# Reading the interface between a minibinder and a Nocardioides dehydratase

The surface covered by this 80-residue minibinder combined a face of neighbouring helices with an exposed strand edge. It belonged to a dehydratase from an unclassified Nocardioides, and the sequence used may be only one domain of that enzyme. The effects of edits on binding were judged by computer, so all structures and outcomes here are predictions, not measurements.

Target sequence: MIAADLAPGAVLSLECPTITRTALALYAGASGDHNPVHIDIDACRAVGIDDVFAHGMLSMAYLGRLLTDSFPQQSVRSFEVRFTAITPVNASPTCHATVTDVEDGHAHLDLSVQLPDGTETLRGRAVVSLP

Starting binder sequence: GEEYESPNSVSLRADGYKPIIFEIIERPDYIILRFIELFESVDEEEVKEKMRRAYENLKKLAPDREIELDFEKKEIVIRR

In silico complex, binder last:
């Protein structure tokens, strides 16, 4: 967890593990989200996508871990994301949280996830309370 | 808010909607699904029920697979 002396411009980051085919299969099973685009390469190719890709919620989970690694869970007041590109199988994304403002005992964070080639897959915001 | 944009975004608040969020941690001999608790949660039974549902989903798909549910660590451990 990080001390409560954050200032605008501070950047927190988390390098995600490689998202393997095995991880996607088990995530689909556990989550109950059986959308074929996460499981079946033939289904992907039928709609013009080269290979299976990660559930958006899995990528959101890695952003969630960045927040809980950085702040107490009870400090997180809100957490929202928009999915802006697919995360291909075998990607190794990087999560970022940038402090944009600190006011009234709260830090406002811009969130993002990028692939190694710079493609942004998630964009979001969080608000965390500070001690 | 437009209803169309809701499928492409997720918003969680301390007093609002809290879907199941978990990550995958891969090890040579096993894989861990670790549940992420983002807000203060005093409803341990709700968390346990979400974990049970995930476990049951996995057992339906792979009934012979060795899968363990650890409520203390908030993890499901799957042997490779």
């Amino acid at each position: 967890m990080i001390a409560a002396d954050l200032a605008p411009g501070a950047v927190l980051s988390l390098e995600c593990p490689t998202i393997t085919r095995t991880a996607l299969a088990l995530y689909a099973g556990a989550s109950g989200d059986h959308n074929p685009v996460h499981i079946d390469i033939d289904a992907c190719r039928a709609v013009g996508i080269d290979d299976v890709f990660a559930h958006g919620m899995l990528s959101m989970a890695y952003l969630g871990r960045l927040l809980t690694d950085s702040f107490p869970q009870q400090s997180v007041r809100s957490f929202e994301v928009r999915f802006t590109a697919i995360t291909p199988v075998n990607a190794s994304p990087t999560c970022h949280a940038t402090v944009t403002d600190v006011e009234d005992g709260h830090a406002h964070l811009d969130l993002s996830v990028q692939l190694p080639d710079g493609t942004e897959t998630l964009r979001g915001r969080a608000v965390v309370s500070l001690p | 808010g437009e209803e169309y944009e809701s499928p492409n975004s997720v918003s969680l608040r301390a007093d609002g909607y809290k879907p199941i969020i978990f990550e995958i941690i891969e090890r040579p001999d096993y894989i861990i699904l670790r549940f992420i608790e983002l807000f203060e949660s005093v409803d341990e039974e709700e968390v346990k029920e979400k974990m049970r549902r995930a476990y049951e989903n996995l057992k339906k798909l792979a009934p012979d697979r060795e899968i363990e549910l650890d409520f203390e660590k908030k993890e499901i451990v799957i042997r490779r």

In the starting model, the binder's first strand and the loop after it formed backbone hydrogen bonds with the target's Arg77, Phe79, Val81 and Phe83. Its second strand lay against the target's helices near Tyr27 and Tyr62, and its own helix met the target's Gly29 and Ala30. Each design was built from the current lead, the best design up to that point, and compared with it. Edits always refer to binder residues.

## The binder's loops and the target's strand edge

The first design carried Glu37Pro, in a loop where the glutamate only grazed the target's Thr68 and Gln73. In a word, the predicted effect was neutral, and the starting binder remained the lead. Proline rested against the target's Gln73, while the backbone hydrogen bond from binder Ile24 to target Tyr62 disappeared. The gain and loss may have offset each other.

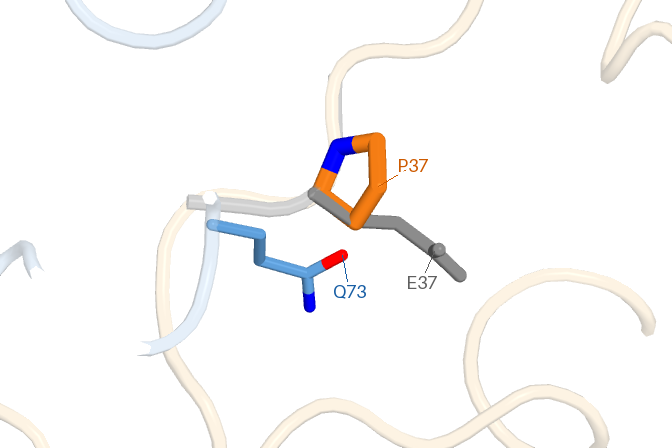
Glu37Pro is shown near the target's Gln73, with the old side chain in gray, the new one in orange and target residues in blue. Throughout, dashed lines are the polar contacts of just the one model drawn; the description keeps to bonds found in a majority of the models.

Phe39Asn changed the same loop. The phenylalanine lay against the target's Val76, Arg77 and Ser78, and its backbone hydrogen-bonded to the target's Gln73. In silico, the edit lowered affinity, and it was dropped. The binder could not be placed reliably, so no new contacts could be read. A small polar amide probably could not replace the broad surface of the ring.

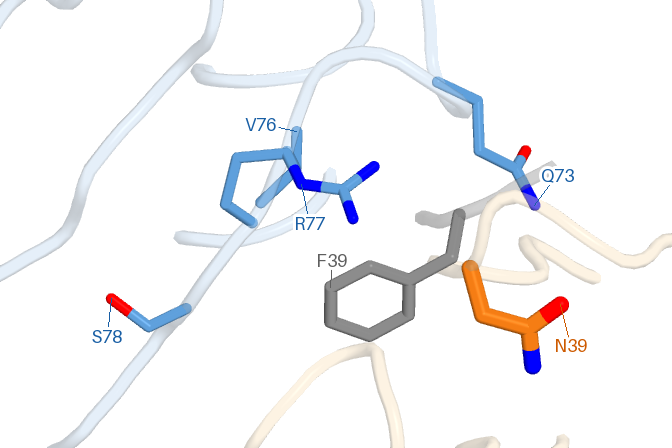
Phe39Asn is shown with the target's Gln73, Val76, Arg77 and Ser78.

Arg80Ala shortened the binder's last residue, which had no consistent contact with the target. Its predicted standing matched that of the current lead, which was kept. Alanine made no lasting contact either, and elsewhere there were only small rearrangements, such as binder Leu61 moving from the target's Gly29 to its Leu26. The arginine apparently contributed little.

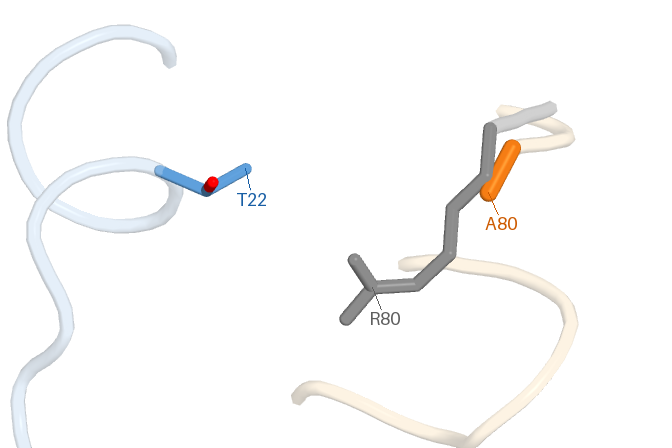
Arg80Ala is shown with the target's Thr22.

Val10His, Phe22Leu and Phe39Tyr came together. Val10 sat against the target's Met57, Met60 and Phe83 and paired with the backbone of its Val81. Phe22 covered the target's Tyr27, Ala30 and Ser31, and Phe39 lay on the stretch from Val76 to Ser78. Put simply, this binder was predicted to stick less tightly, and it was set aside. Its position on the target was uncertain. A polar histidine among methionines is a plausible liability, but the loss could not be assigned to any one edit.

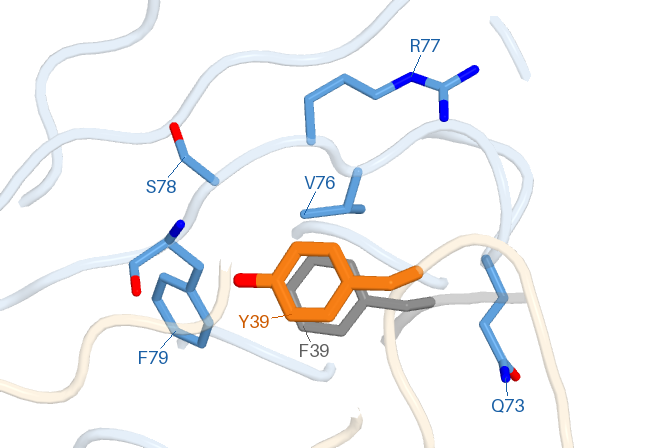
Phe39Tyr is shown with the target's Gln73, Val76, Arg77, Ser78 and Phe79.

Pro19Arg replaced a loop proline that touched the target's Met57. For this edit, predicted binding was lower, and the proline stayed. The model gave no dependable arrangement of the complex. Proline restricts a loop's backbone and offers a compact nonpolar surface, and a long, charged arginine may have forfeited both advantages.

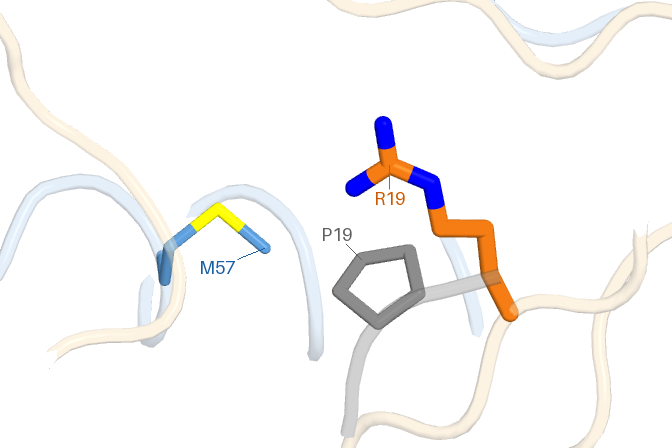
Pro19Arg is shown with the target's Met57.

Leu38Ala trimmed a loop residue that contacted the target's Gly64 and Phe79. Against the target, the alanine form was predicted to perform worse than the current lead, and it was discarded. Here too the placement was unreliable. Leucine had reached between a target helix and strand, a space that a methyl group probably could not fill.

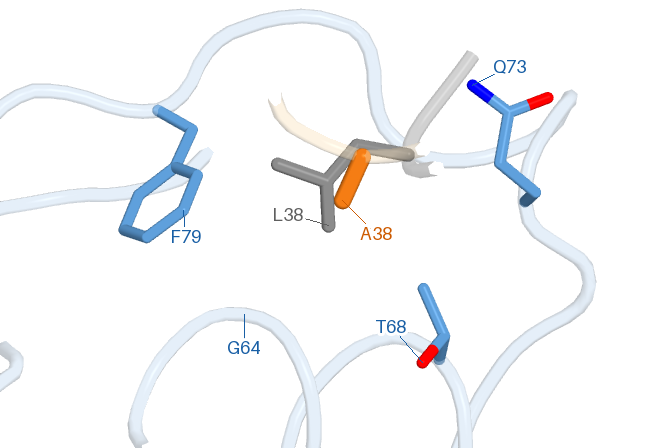
Leu38Ala is shown with the target's Gly64, Thr68, Gln73 and Phe79.

## The helical face around the target's Ala30

Phe22Asp put a carboxylate in the binder's second strand, where the ring had covered the target's Tyr27, Ala30 and Ser31. The computed verdict was far worse, and the edit was rejected. No trustworthy complex emerged. Burying a charge means stripping away its water, and this uncharged patch probably offered little in return.

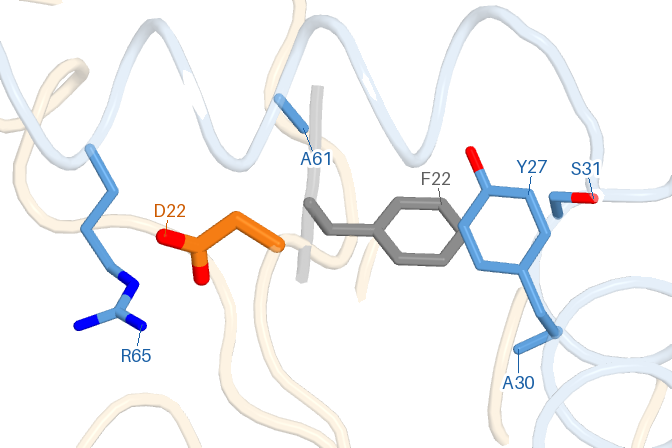
Phe22Asp is shown with the target's Tyr27, Ala30, Ser31, Ala61 and Arg65.

The next design combined Phe39Tyr with Leu58His and Leu61Ser. Phe39 lay along the target's Val76 to Ser78. In the binder's helix, Leu58 touched the target's Gly29 and Ala30, and Leu61 touched that same glycine. The modelled affinity fell sharply, and none of these edits was kept. The model could not settle on a binding position. Making the helix face polar may have spoiled its fit to a flat, nonpolar patch. However, Phe39Tyr was never tested alone, so its share remained unknown.

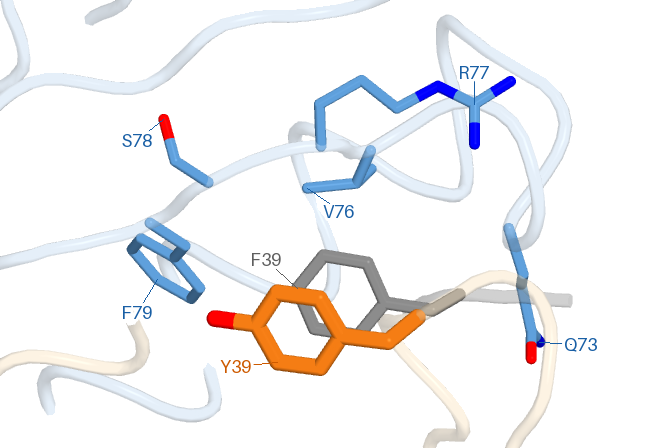
Phe39Tyr is shown with the target's Gln73, Val76, Arg77, Ser78 and Phe79.

Leu33Phe enlarged a residue in the binder's third strand that only brushed the target's Ala30. This design outperformed the current lead in the prediction and took its place. The new ring contacted the target's Leu26, Tyr27 and Ala30, and the binder shifted. Binder Phe22 left the target's Tyr27, Ala30 and Ser31, binder Ile21 moved onto that patch, and binder Ile20 reached the target's Met57. The larger side chain probably filled space that leucine had left open, although the shift may also have contributed.

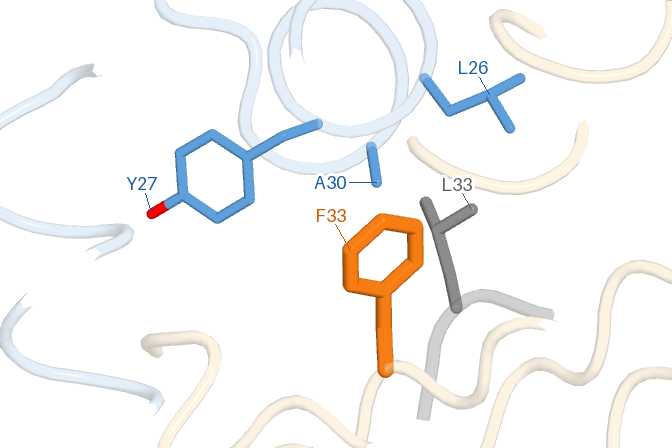
Leu33Phe is shown with the target's Leu26, Tyr27 and Ala30.

## Along the binder's first and second strands

Glu3Tyr, Val10Ile and Ile24Val were then made together. Glu3 had no regular partner, and Val10 still met the target's Met57, Met60 and Phe83. In the shifted arrangement, Ile24 contacted the target's Leu58, Ala61 and Tyr62, with a backbone hydrogen bond to Ala61. This combination was expected to hold the target less tightly, and the lead was unchanged. Tyr3 found no partner, and Ile10 kept the valine's contacts. Val24 touched the target's Tyr27 and Leu58 but lost Ala61 and Tyr62, while binder Phe22 returned to its earlier patch. Position 24 was a likely suspect, though this design could not isolate it.

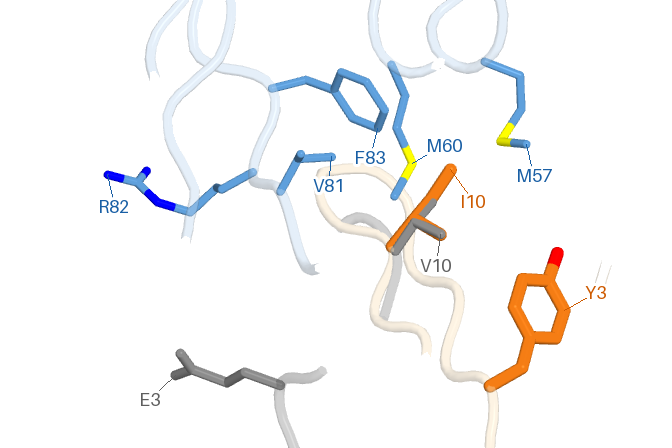
Val10Ile and Glu3Tyr are shown with the target's Met57, Met60, Val81, Arg82 and Phe83.

Ile24Val was next made alone, shortening the side chain that met the target's Leu58, Ala61 and Tyr62. Computed binding was lower, so isoleucine was retained. Valine touched the target's Tyr27, Leu58 and Tyr62, but both the contact and the hydrogen bond with Ala61 were gone. Valine is only one carbon smaller, and that reach seemed to matter for seating the strand against the helices.

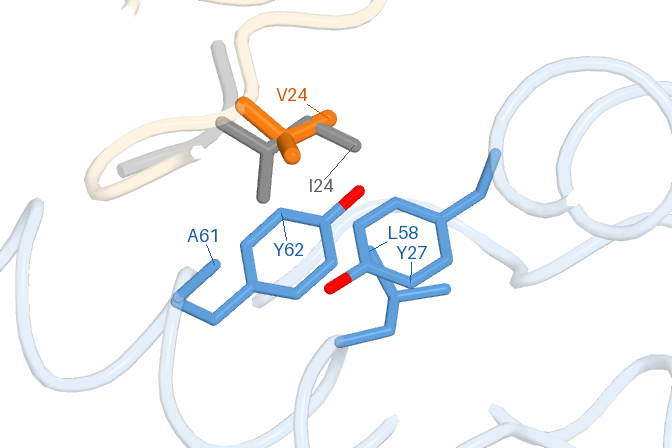
Ile24Val is shown with the target's Tyr27, Leu58, Ala61 and Tyr62.

Another design joined Glu3Tyr, Ser11Tyr and Ile21Leu. Glu3 was free of the target, Ser11 skimmed the target's Phe79 and Glu80, and Ile21 occupied the target's Tyr27, Ala30 and Ser31. This form was predicted to perform better than the current lead, and all three edits were carried forward. Tyr11 lay against the target's Ser78 and Glu80, whereas Tyr3 made no stable contact. The binder shifted again, placing Leu21 on the target's Met60 and Ala61. Binder Phe22 regained the target's Tyr27 and Ala30 and formed a backbone hydrogen bond to Tyr27. Wider coverage of the strand and a better fit on the helices could both have helped, but no single edit could be credited.

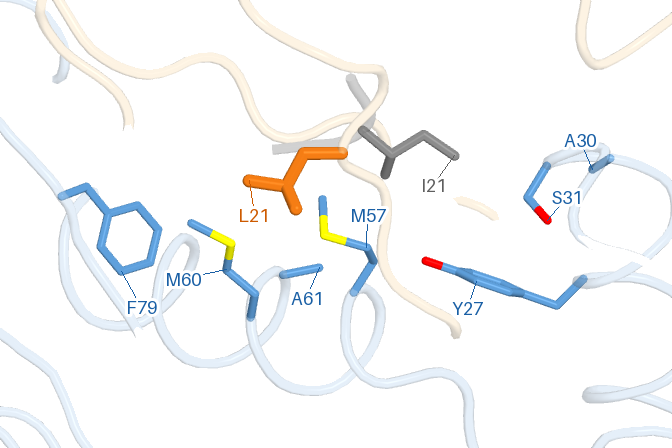
Ile21Leu is shown with the target's Tyr27, Ala30, Ser31, Met57, Met60, Ala61 and Phe79.

Phe22Met exchanged the ring on the target's Tyr27, Ala30 and Ser31 for a flexible nonpolar chain. The prediction came out worse, and phenylalanine stayed. Methionine kept the same partners and the backbone hydrogen bond. Nearby, however, binder Ile24 lost the target's Ile19, and binder Glu26 lost its hydrogen bond to the backbone of target Thr20. A new salt bridge from binder Arg13 to target Glu80 apparently did not compensate. Taken with the aspartate result, this suggested that the site favored a rigid, flat ring as well as a nonpolar surface.

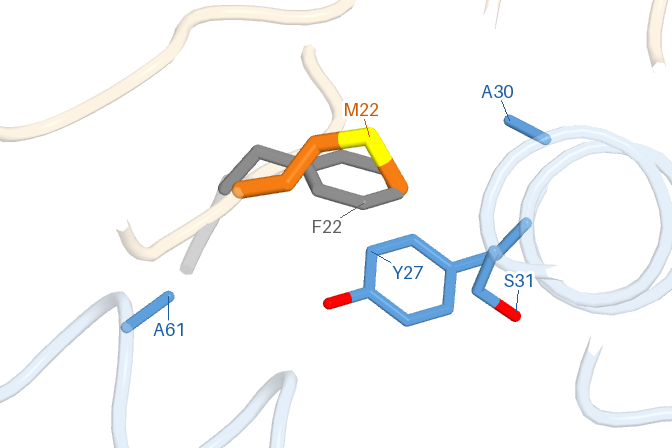
Phe22Met is shown with the target's Tyr27, Ala30, Ser31 and Ala61.

Ser9Glu, Arg13Ser and Arg80Leu altered residues with only glancing contacts. Ser9 was near the target's Val81 to Phe83, Arg13 near its Arg77 and Ser78, and Arg80 near its Thr20. In silico, affinity dropped greatly, and the set was abandoned. Glu9 formed a salt bridge with the target's Arg82, Leu80 touched the target's Thr22, and Ser13 remained marginal. Binder Ile24 and Glu26 again lost their links to the target's Ile19 and Thr20 backbone. These contacts did not explain the size of the drop.

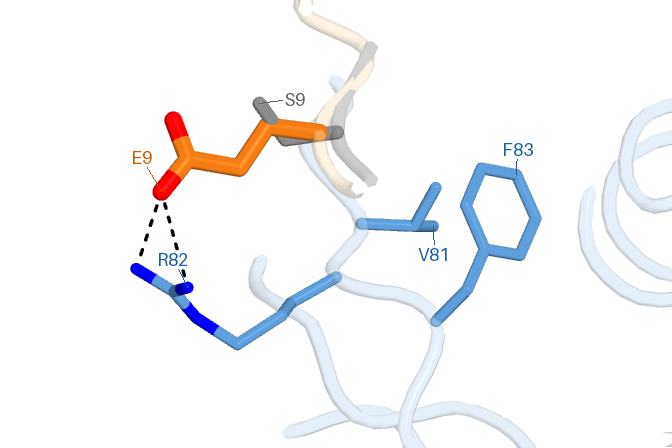
Ser9Glu is shown with the target's Val81, Arg82 and Phe83.

## The binder's helix and the neighbouring strand contacts

Leu61Phe enlarged a residue in the binder's helix that by now rested on the target's Leu26. In the computed comparison it beat the current lead and replaced it. The ring spread over the target's Ala25, Gly29 and His34. Alanine and glycine leave a helix surface low and open, so a broad aromatic side chain could probably lie close against it while reaching the histidine.

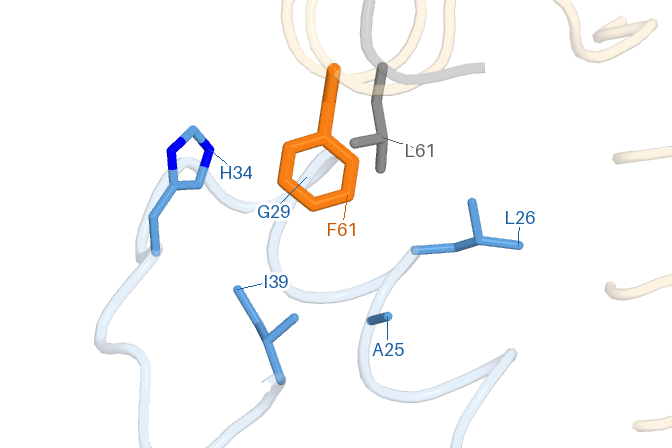
Leu61Phe is shown with the target's Ala25, Leu26, Gly29, His34 and Ile39.

Ile24Val was tried on this lead, in which the isoleucine contacted the target's Ile19, Ala23, Tyr27 and Leu58 and its backbone hydrogen-bonded to Tyr62. The binder was predicted to stick far less tightly, and the edit was dropped. Valine kept all these partners except the target's Ile19. Binder Glu26 lost its bond to the target's Thr20 backbone, and binder Ile31 lost the target's Ala23. As before, the shorter side chain seemed unable to seat the strand fully, though the lost partners differed.

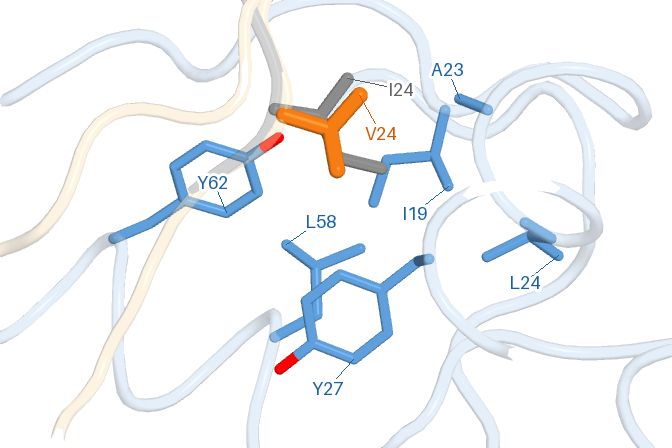
Ile24Val is shown with the target's Ile19, Ala23, Leu24, Tyr27, Leu58 and Tyr62.

Phe61His placed a smaller, polar ring where phenylalanine covered the target's Ala25, Gly29 and His34. Predicted binding went down, and the lead kept its phenylalanine. Histidine still touched the target's Gly29 and hydrogen-bonded to the backbone of Ala25, but it no longer reached His34. An interface hydrogen bond often just replaces one made with water, and here broad nonpolar coverage was probably worth more.

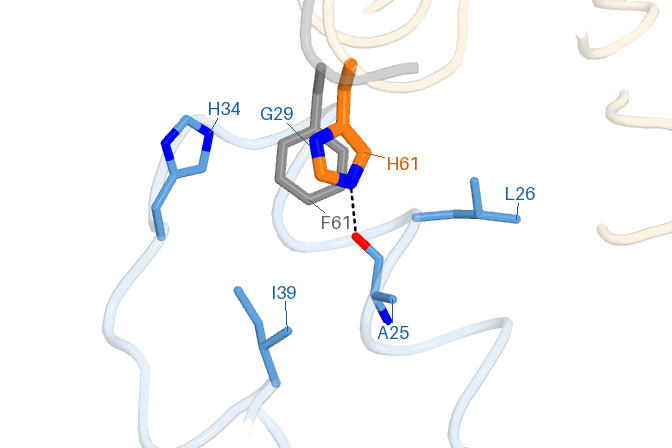
Phe61His is shown with the target's Ala25, Leu26, Gly29, His34 and Ile39.

Val10Ile, Pro19Gly and Phe22Met were combined. Val10 met the target's Met57, Met60 and Phe83 and paired with its Val81. Pro19 also touched Met57, and Phe22 covered the target's Tyr27, Ala30 and Ser31. The modelled performance was worse than that of the current lead, which stood. Ile10 lost the target's Met57 and the backbone pairing, Gly19 made no lasting contact, and Met22 kept the ring's partners. Phe22Met had already been unfavorable alone on an earlier lead, so the cost of the other edits was uncertain.

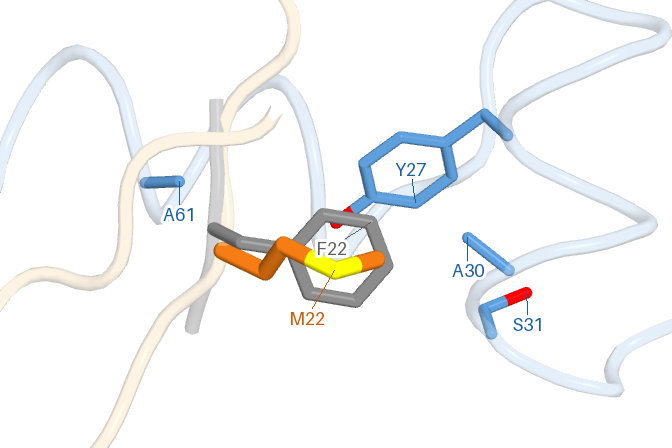
Phe22Met is shown with the target's Tyr27, Ala30, Ser31 and Ala61.

## The whole interface

The best design overall carried Glu3Tyr, Ser11Tyr, Ile21Leu, Leu33Phe and Leu61Phe. It was predicted to bind far better than the starting binder, and its interface was modelled with confidence.

Final binder sequence: GEYYESPNSVYLRADGYKPILFEIIERPDYIIFRFIELFESVDEEEVKEKMRRAYENLKKFAPDREIELDFEKKEIVIRR

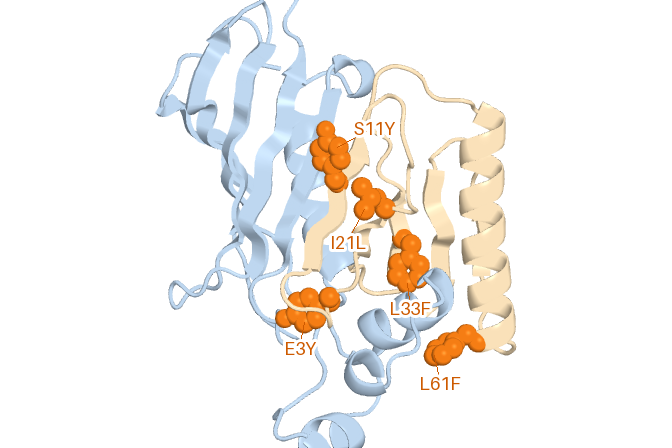
The final complex is shown with the target in pale blue, the binder in pale orange and the side chains that differ from the start as orange spheres.

## What this target wants from a binder

The predictions favored broad nonpolar coverage of the target's helix from Ala23 to Ser31. Phenylalanine was preferred at binder positions 22, 33 and 61, and isoleucine at position 24. Toward the target's strand edge, they favored keeping Leu38 and Phe39, with Pro19 against the target's Met57.

The best model also retained backbone pairing from binder positions 8, 10, 12 and 14, with Val10 and Leu21 on the target's Met57 and Met60. Binder Tyr11 covered the target's Ser78 and Glu80, and Tyr3 reached its Phe83, but these tyrosines and Leu21 were supported only as a group. Polar links included binder Glu23 to target Arg65 and binder Glu26 to target Thr20, although neither glutamate was edited.

The predictions argued against charge at binder positions 19 and 22, small polar replacements for the rings at 39 and 61, methionine at 22, and shorter side chains at 24 and 38. Proline at 37 and alanine at 80 made little computed difference. An added salt bridge or hydrogen bond did not guarantee better predicted binding, and the more dependable guide was to preserve the close nonpolar fit.